Designing a minibinder against a Microbulbifer DUF6314 protein

The target is a DUF6314 domain-containing protein from Microbulbifer, with this sequence: MVDQKKVIEALWSRLAKVTEFSFTASNSAGSATDWHGHGRGKVAVSRCGDLLLFEEEAQFTRSDGRTLPMRNRYRWGRLEDRVRLEHQRREDPVLLFELAPVTVHGLRQVTPHLCGADTYTADLLFHGSEIELIWAISGPRKAERLHYHYW

The site lies mostly on its strands and mixes aromatic and aliphatic side chains with several arginines. We start from this 71-residue minibinder: MKKEYVLDSNETTDAELEAMGEEASKHDEAFKKRFEEIKEAAKKGEGLGFNPLQAFVLYGYVQIMEKAAAQ

A model of the two together, with the target as the first chain:
């Protein structure tokens, strides 16, 4: 039996201390599009009540070695039994997923997104000073994955 | 003039994202097929999370347009 409140409190405390991140974007062999790469950058975290604003700036390195600047803003929300992640845009925010505890160090998307035959899932693991966020698209002809590390 | 691209999901509107996808589709058939699937899902009101969809279009647009400009 997982104490959801304790897991969320521990994750929230760790999210508030993030200063850096990296990620890997990958596809399975035979994907209809061929993009791979990794990024590394910094996060500026600011707090507003039960929200944490993640302002991310990074360099994305493509498979051919060339780099691109990247900028994203995310908004984490603290709820009683889950955390919520939204993309904070110039337009209205977009809900990405809500994660509920499944282990003492792990959270999983509460409601999978379905898009045609594809399934979108998200998992979060945290241990020590590191948070991993894994975002996957799985379907008949697709396997796409984003793997974030925050610290 | 060489164009400098930025993957800026904060300032790219949905209309701009669609226009970028349409332009890239003129140059790459695999991109076009995937982009059309994503547009069909959006028309049905099937919510897609931000990062995979926007990253696909933003990244694909940059790669495809750079390739086309180098021709």
């Amino acid at each position: 039996m997982v104490d959801q409140k304790k897991v969320i409190e521990a994750l929230w405390s760790r999210l508030a201390k993030v200063t850096e991140f990296s990620f890997t974007a990958s596809n399975s062999a035979g994907s209809a599009t061929d993009w791979h790469g990794h990024g590394r950058g910094k996060v500026a975290v600011s707090r507003c009540g039960d929200l944490l604003l993640f302002e991310e700036e990074a360099q994305f390195t493509r498979s051919d070695g060339r780099t691109l600047p990247m900028r994203n803003r995310y908004r984490w929300g603290r709820l009683e039994d889950r955390v919520r992640l939204e993309h904070q845009r110039r337009e209205d925010p977009v809900l990405l997923f809500e994660l509920a505890p499944v282990t003492v160090h792990g959270l999983r998307q509460v409601t999978p997104h379905l898009c045609g035959a594809d399934t979108y899932t998200a998992d979060l693991l945290f241990h020590g000073s590191e948070i991993e966020l894994i975002w996957a698209i799985s379907g008949p002809r697709k396997a796409e994955r984003l793997h974030y590390h925050y610290w | 003039m060489k164009k400098e691209y930025v993957l800026d999901s904060n300032e790219t509107t949905d209309a701009e994202l669609e226009a970028m996808g349409e332009e890239a589709s003129k140059h790459d058939e695999a991109f076009k097929k995937r982009f059309e699937e994503i547009k069909e899902a959006a028309k049905k009101g099937e919510g897609l999370g931000f990062n995979p969809l926007q990253a696909f279009v933003l990244y694909g647009y940059v790669q495809i347009m750079e390739k086309a400009a180098a021709q």

All the structures and effects on binding here are computed predictions, and none is a laboratory measurement. We compare each mutant with the reference, meaning the best design so far.

1. Binder N10 lies against target N72 and R73, while binder N51 touches target W135 and hydrogen-bonds to Y74. Do N10S and N51F improve complementarity at the interface? Yes, predicted binding improves greatly, and this mutant becomes the reference. S10 adds hydrogen bonds to target N72, H87 and the Q88 backbone, and F51 rests on target W135 and L146. A compact polar residue and a larger hydrophobic one plausibly suit their respective surroundings, though we cannot divide the credit.

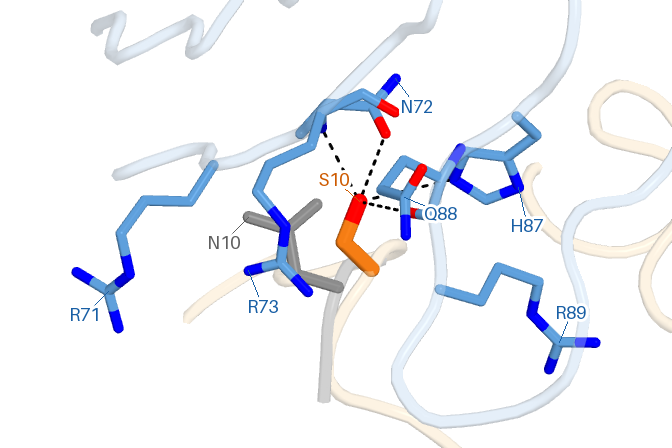
N10S near target N72, R73, H87 and Q88, with the old side chain gray, the new one orange and target residues blue. Dashes in these pictures mark polar contacts in a single prediction; only those that persist from model to model count as bonds in the text.

2. Binder D8 forms a salt bridge with target R71, and binder L53 touches target C115. Are D8L and L53K expected to increase affinity? No, a large decrease is expected. The mutant cannot be placed reliably, so we have no new contacts to inspect. Removing a charge pair and putting a charge at a nonpolar contact could both be costly.

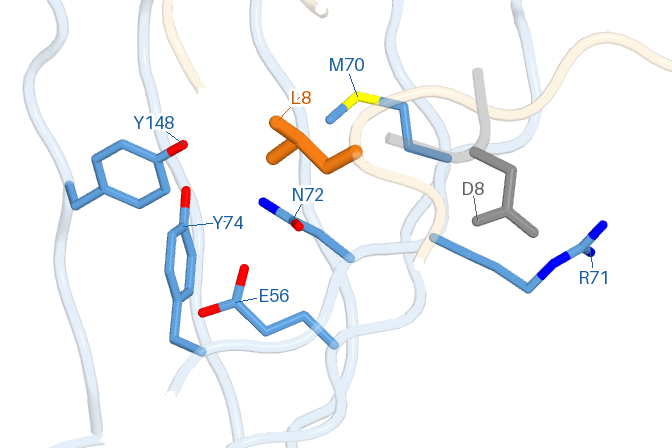
D8L, overlaid on the reference pose, near target M70, R71 and N72.

3. Binder L7 nestles against target L68 and M70, and binder S10 hydrogen-bonds to the target backbone at R73, Q88 and R90. Does the mutant with L7M and S10L bind more tightly than the reference? No, it is predicted to bind far less tightly, and its position is uncertain. Leucine lacks serine's hydroxyl and may crowd this spot, although the methionine may share the blame.

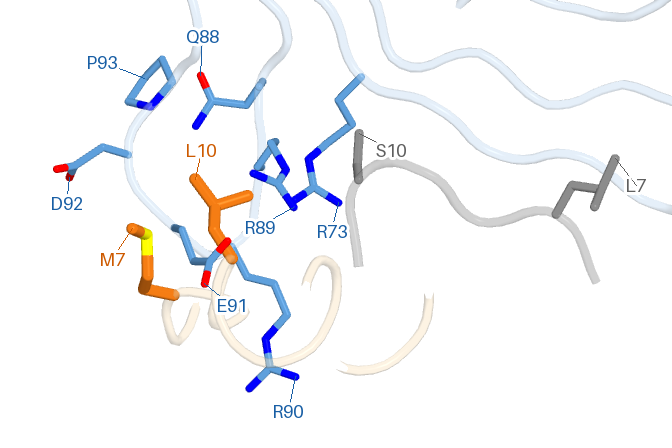
The S10L and L7M mutant, overlaid on the reference pose, with target R73, Q88, R89 and R90.

4. Binder V6 touches target P69, close to the pairing of binder D8 with target R71. How would you rate V6L with D8L: helpful, harmful or neutral? Very harmful to predicted binding, with no dependable arrangement of the complex. Both mutants carrying D8L fare badly, which suggests that the salt bridge matters, but neither tests it alone.

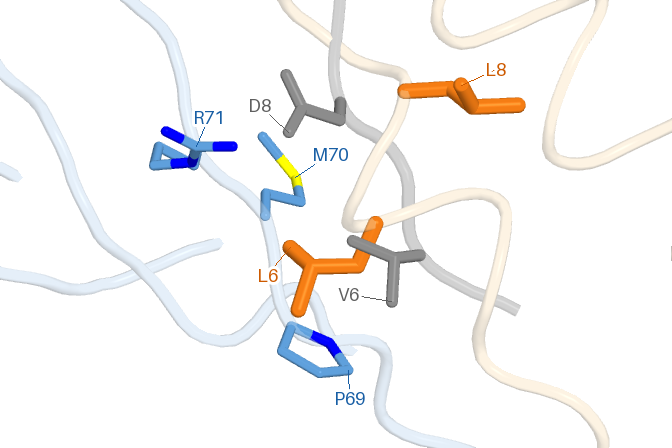
D8L and V6L beside target P69, M70 and R71.

5. In the binder's third helix, F50 contacts target L96, H113 and Y120, while Y59 contacts target D34, W35, F60, R62 and L68. Are F50Y and Y59F likely to reinforce the interaction? No, they are predicted to undermine it. The binder shifts, leaving Y50 against target R89 and V94, and F59 against target W35, F60 and M70. Adding one hydroxyl and removing another may change which surfaces the rings prefer.

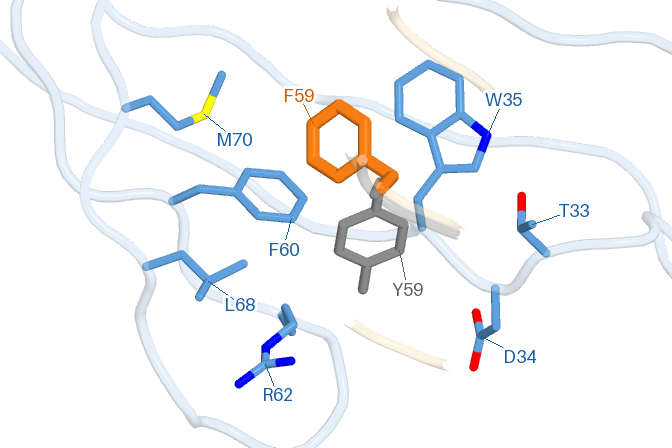
Y59F among target D34, W35, F60, R62 and M70.

6. Consider again binder S10, with its hydrogen bonds, and binder Y59, spread across the patch around target W35. Do S10N and Y59L improve complementarity? No, modelled binding worsens. N10 lacks serine's bonds to target N72, H87 and Q88, while L59 keeps target W35, F60 and R62 but loses D34 and L68. Either a poorer loop fit or reduced coverage could account for this.

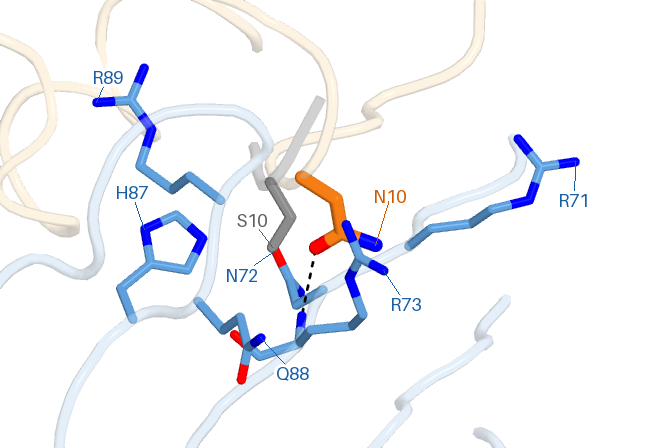
S10N near target N72, R73, H87 and Q88.

7. Binder D14 pairs with target R89 but sits near the acidic E91, and binder Q54 grazes target H87 and R89. Should we expect D14R and Q54K to increase affinity? No, a decrease is expected. Both new side chains put positive charge near target R89, so repulsion probably replaces the attraction of the salt bridge.

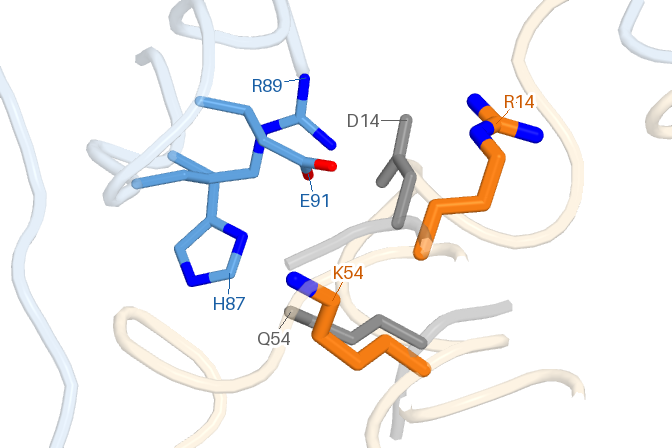
D14R and Q54K with target H87, R89 and E91.

8. Binder L7 contacts target L68 and M70, and binder L53 contacts target C115. Do L7A and L53Y give tighter binding than the reference? No, the computed binding is looser. A7 keeps its backbone hydrogen bonds and its contact with target M70 but no longer reaches L68, while Y53 still touches target C115. Alanine may be too small to seat the loop, where binder S10 also loses contacts.

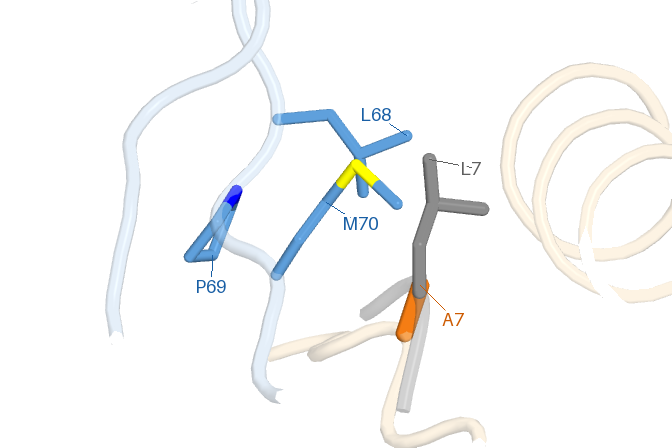
L7A beside target L68, P69 and M70.

9. Binder F56 leans on target T33, and binder E66 bridges to target R62 and R66. Do F56Y and E66D help, hurt or make no difference? They hurt predicted binding. Y56 now lies against target W35. D66 keeps the bridge to target R62, loses R66 and sits near the negatively charged D64, suggesting that glutamate's extra reach is useful.

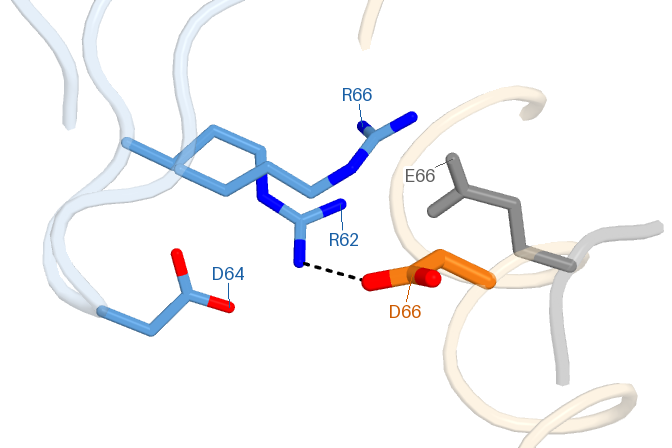
E66D with target R62, D64 and R66.

10. Binder A42 has no lasting contact with the target, whereas binder P52 rests on target Y120 and W135. Is the interaction likely to be reinforced by A42E and P52A? No, it is predicted to weaken. In a shifted pose, E42 still has no consistent partner and A52 only brushes target W35. Lost packing at position 52 seems the likelier cause.

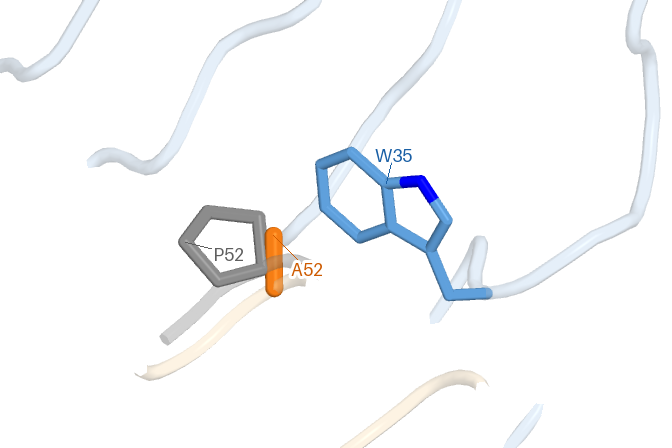
P52A near target W35, with the old binder overlaid on the new pose.

11. Binder L7 covers target L68 and M70, and binder T13 touches target E91. Do L7T and T13S make the surfaces more complementary? No, predicted binding worsens. T7 retains its backbone bonds and target L68 but loses M70, and S13 scarcely reaches target R89 and E91. Both side chains offer less nonpolar surface, which may loosen the loop.

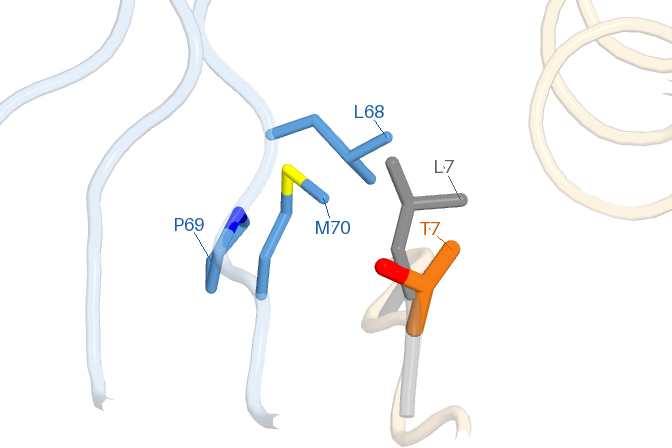
L7T beside target L68, P69 and M70.

12. Binder S10 is hydrogen-bonded among target N72, R73, H87 and Q88, while binder L17 only skims target R89. Are S10R and L17D expected to raise affinity? No, a steep drop is expected, and no trustworthy pose emerges. A long, positive side chain plausibly fits badly so close to the target's arginines. Aspartate could also destabilize the binder's first helix.

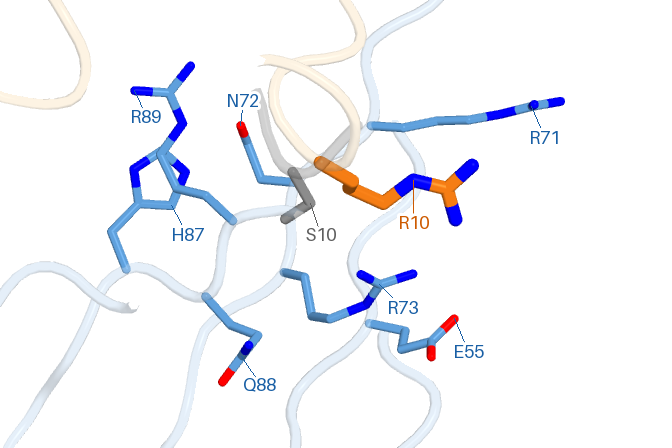
S10R among target R71, N72, R73, H87 and R89.

13. Binder V6 lies on target P69, and binder F50 on target L96, H113 and Y120. Does the mutant with V6D and F50V hold the target more tightly? No, far less tightly in the prediction, which leaves its placement unresolved. Charging one hydrophobic contact and shrinking another may remove too much packing.

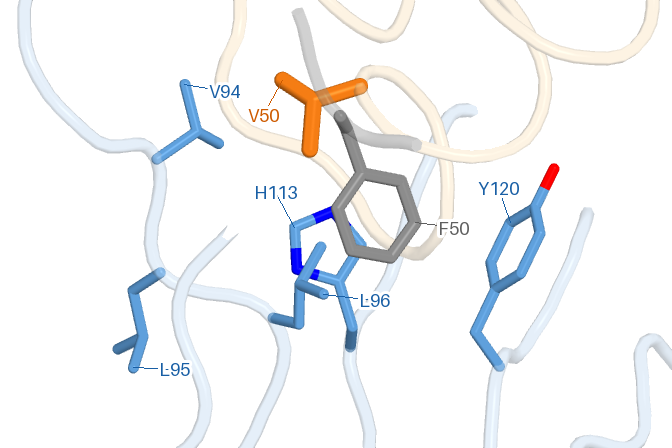
F50V, overlaid on the reference pose, near target L96, H113 and Y120.

14. Binder A55 touches target W35, binder Q63 hydrogen-bonds to target R62, and binder E66 pairs with target R62 and R66. How would you rate A55G, Q63N and E66D together? They hurt modelled binding. G55 and N63 hardly reach those partners, and D66 bridges only to target R62. The shorter residues probably lack the reach, and glycine may also weaken the helix.

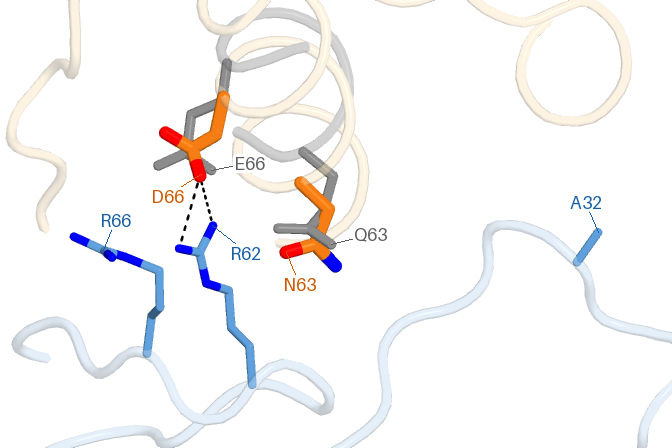
E66D and Q63N with target A32, R62 and R66.

15. Binder Q54 makes only glancing contact with target H87 and R89, and binder Q63 has its hydrogen bond to target R62. Are Q54L and Q63E likely to reinforce the interaction? Yes, reinforcement is predicted, and both mutations enter the reference. L54 has no persistent target contact, but E63 forms salt bridges with target R62 and R66, despite the nearby D64. Charge pairing is a plausible reason, though the binder also shifts and either mutation could contribute. Binder S10 loses its bonds to target N72 and H87, so those appear dispensable.

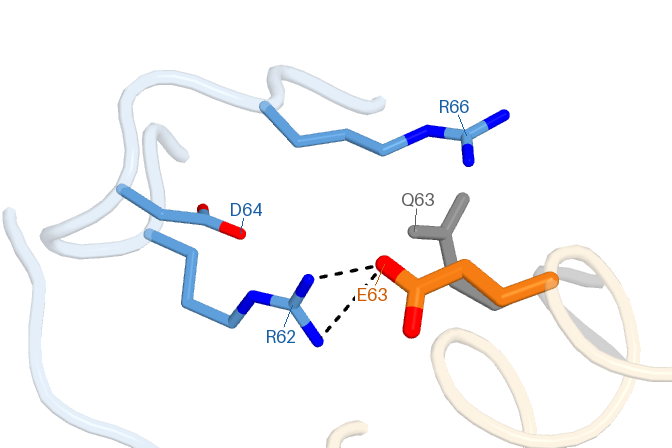
Q63E near target R62, D64 and R66, with the old binder overlaid on the new pose.

16. In this reference, binder S9 hydrogen-bonds to target N72 and H87, binder L48 occupies a patch including target Y120, W135, I137 and L146, and binder P52 touches target W35. Do S9F, L48P and P52F improve complementarity? Yes, computed binding improves, and all three are carried forward. The pose shifts: F52 takes over much of the patch L48 held, P48 meets target L96, H113 and Y120, and F9 contacts target W35, M70 and N72. Binder F51 also gains target Y74, H87 and W135. Broader hydrophobic coverage probably explains the joint gain.

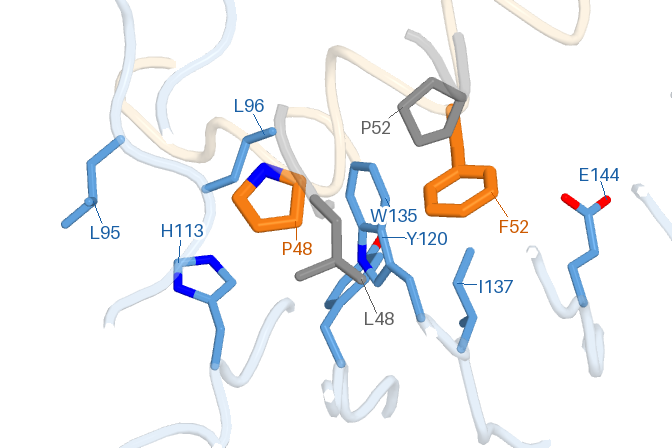
L48P and P52F near target L96, H113, Y120, W135 and I137, with the old binder overlaid on the new pose.

17. Binder L7 now sits against target F60, L68 and M70, while binder G47 lightly touches target V94, L95 and L96. Are L7F and G47N expected to increase affinity? No, a large decrease is expected. The binder moves, and N47 contacts target V94 and hydrogen-bonds to the L95 backbone. F7 keeps its backbone bonds but loses leucine's packing, suggesting that the ring is the wrong shape for this spot.

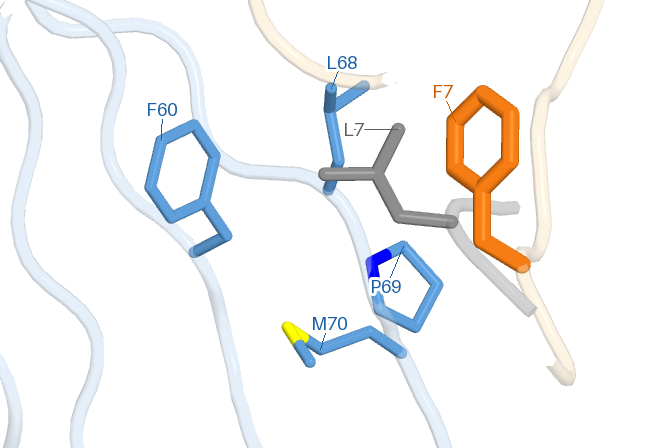
L7F with target F60, L68, P69 and M70.

The best design is mutant 16, which carries S9F, N10S, L48P, N51F, P52F, Q54L and Q63E. It is predicted to bind far better than the starting design, and its interface is modelled with confidence. Its sequence is: MKKEYVLDFSETTDAELEAMGEEASKHDEAFKKRFEEIKEAAKKGEGPGFFFLLAFVLYGYVEIMEKAAAQ

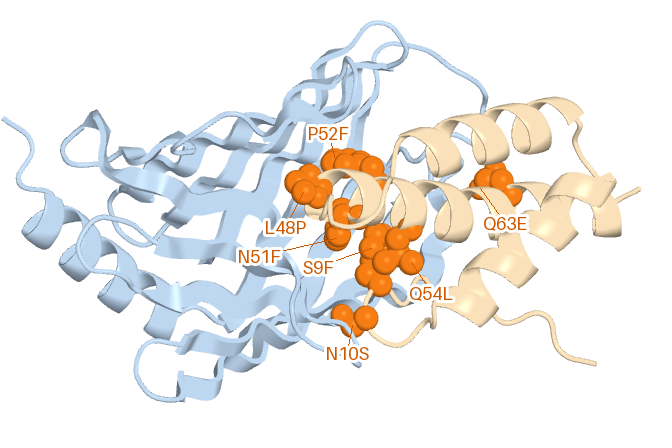
The final complex, with the target pale blue, the binder pale orange and side chains that differ from the start as orange spheres.

So what does this target want from a binder? Because the mutations come in groups, the preference at any one position is an inference. The predictions favor a loop whose backbone hydrogen-bonds to target P69, R71 and R90. Within that binder loop they favor leucine at 7, an acid at 8 facing target R71, phenylalanine at 9 and a small, polar serine at 10. In the binder's third helix, they favor P48, F51 and F52 over the surface around target L96, Y120 and W135, with binder A55 and Y59 against target W35. They also favor acids opposite the other arginines: binder E11 with target R73 and R90, binder D14 with target R89, and the long glutamates at binder 63 and 66 near target R62 and R66.

The same predictions argue against replacing binder L7 with something smaller or differently shaped, putting bulk at 10, or removing the acid at 8. They also disfavor positive charge near target R89, and trimming the side chains with which the binder's third helix reaches the target.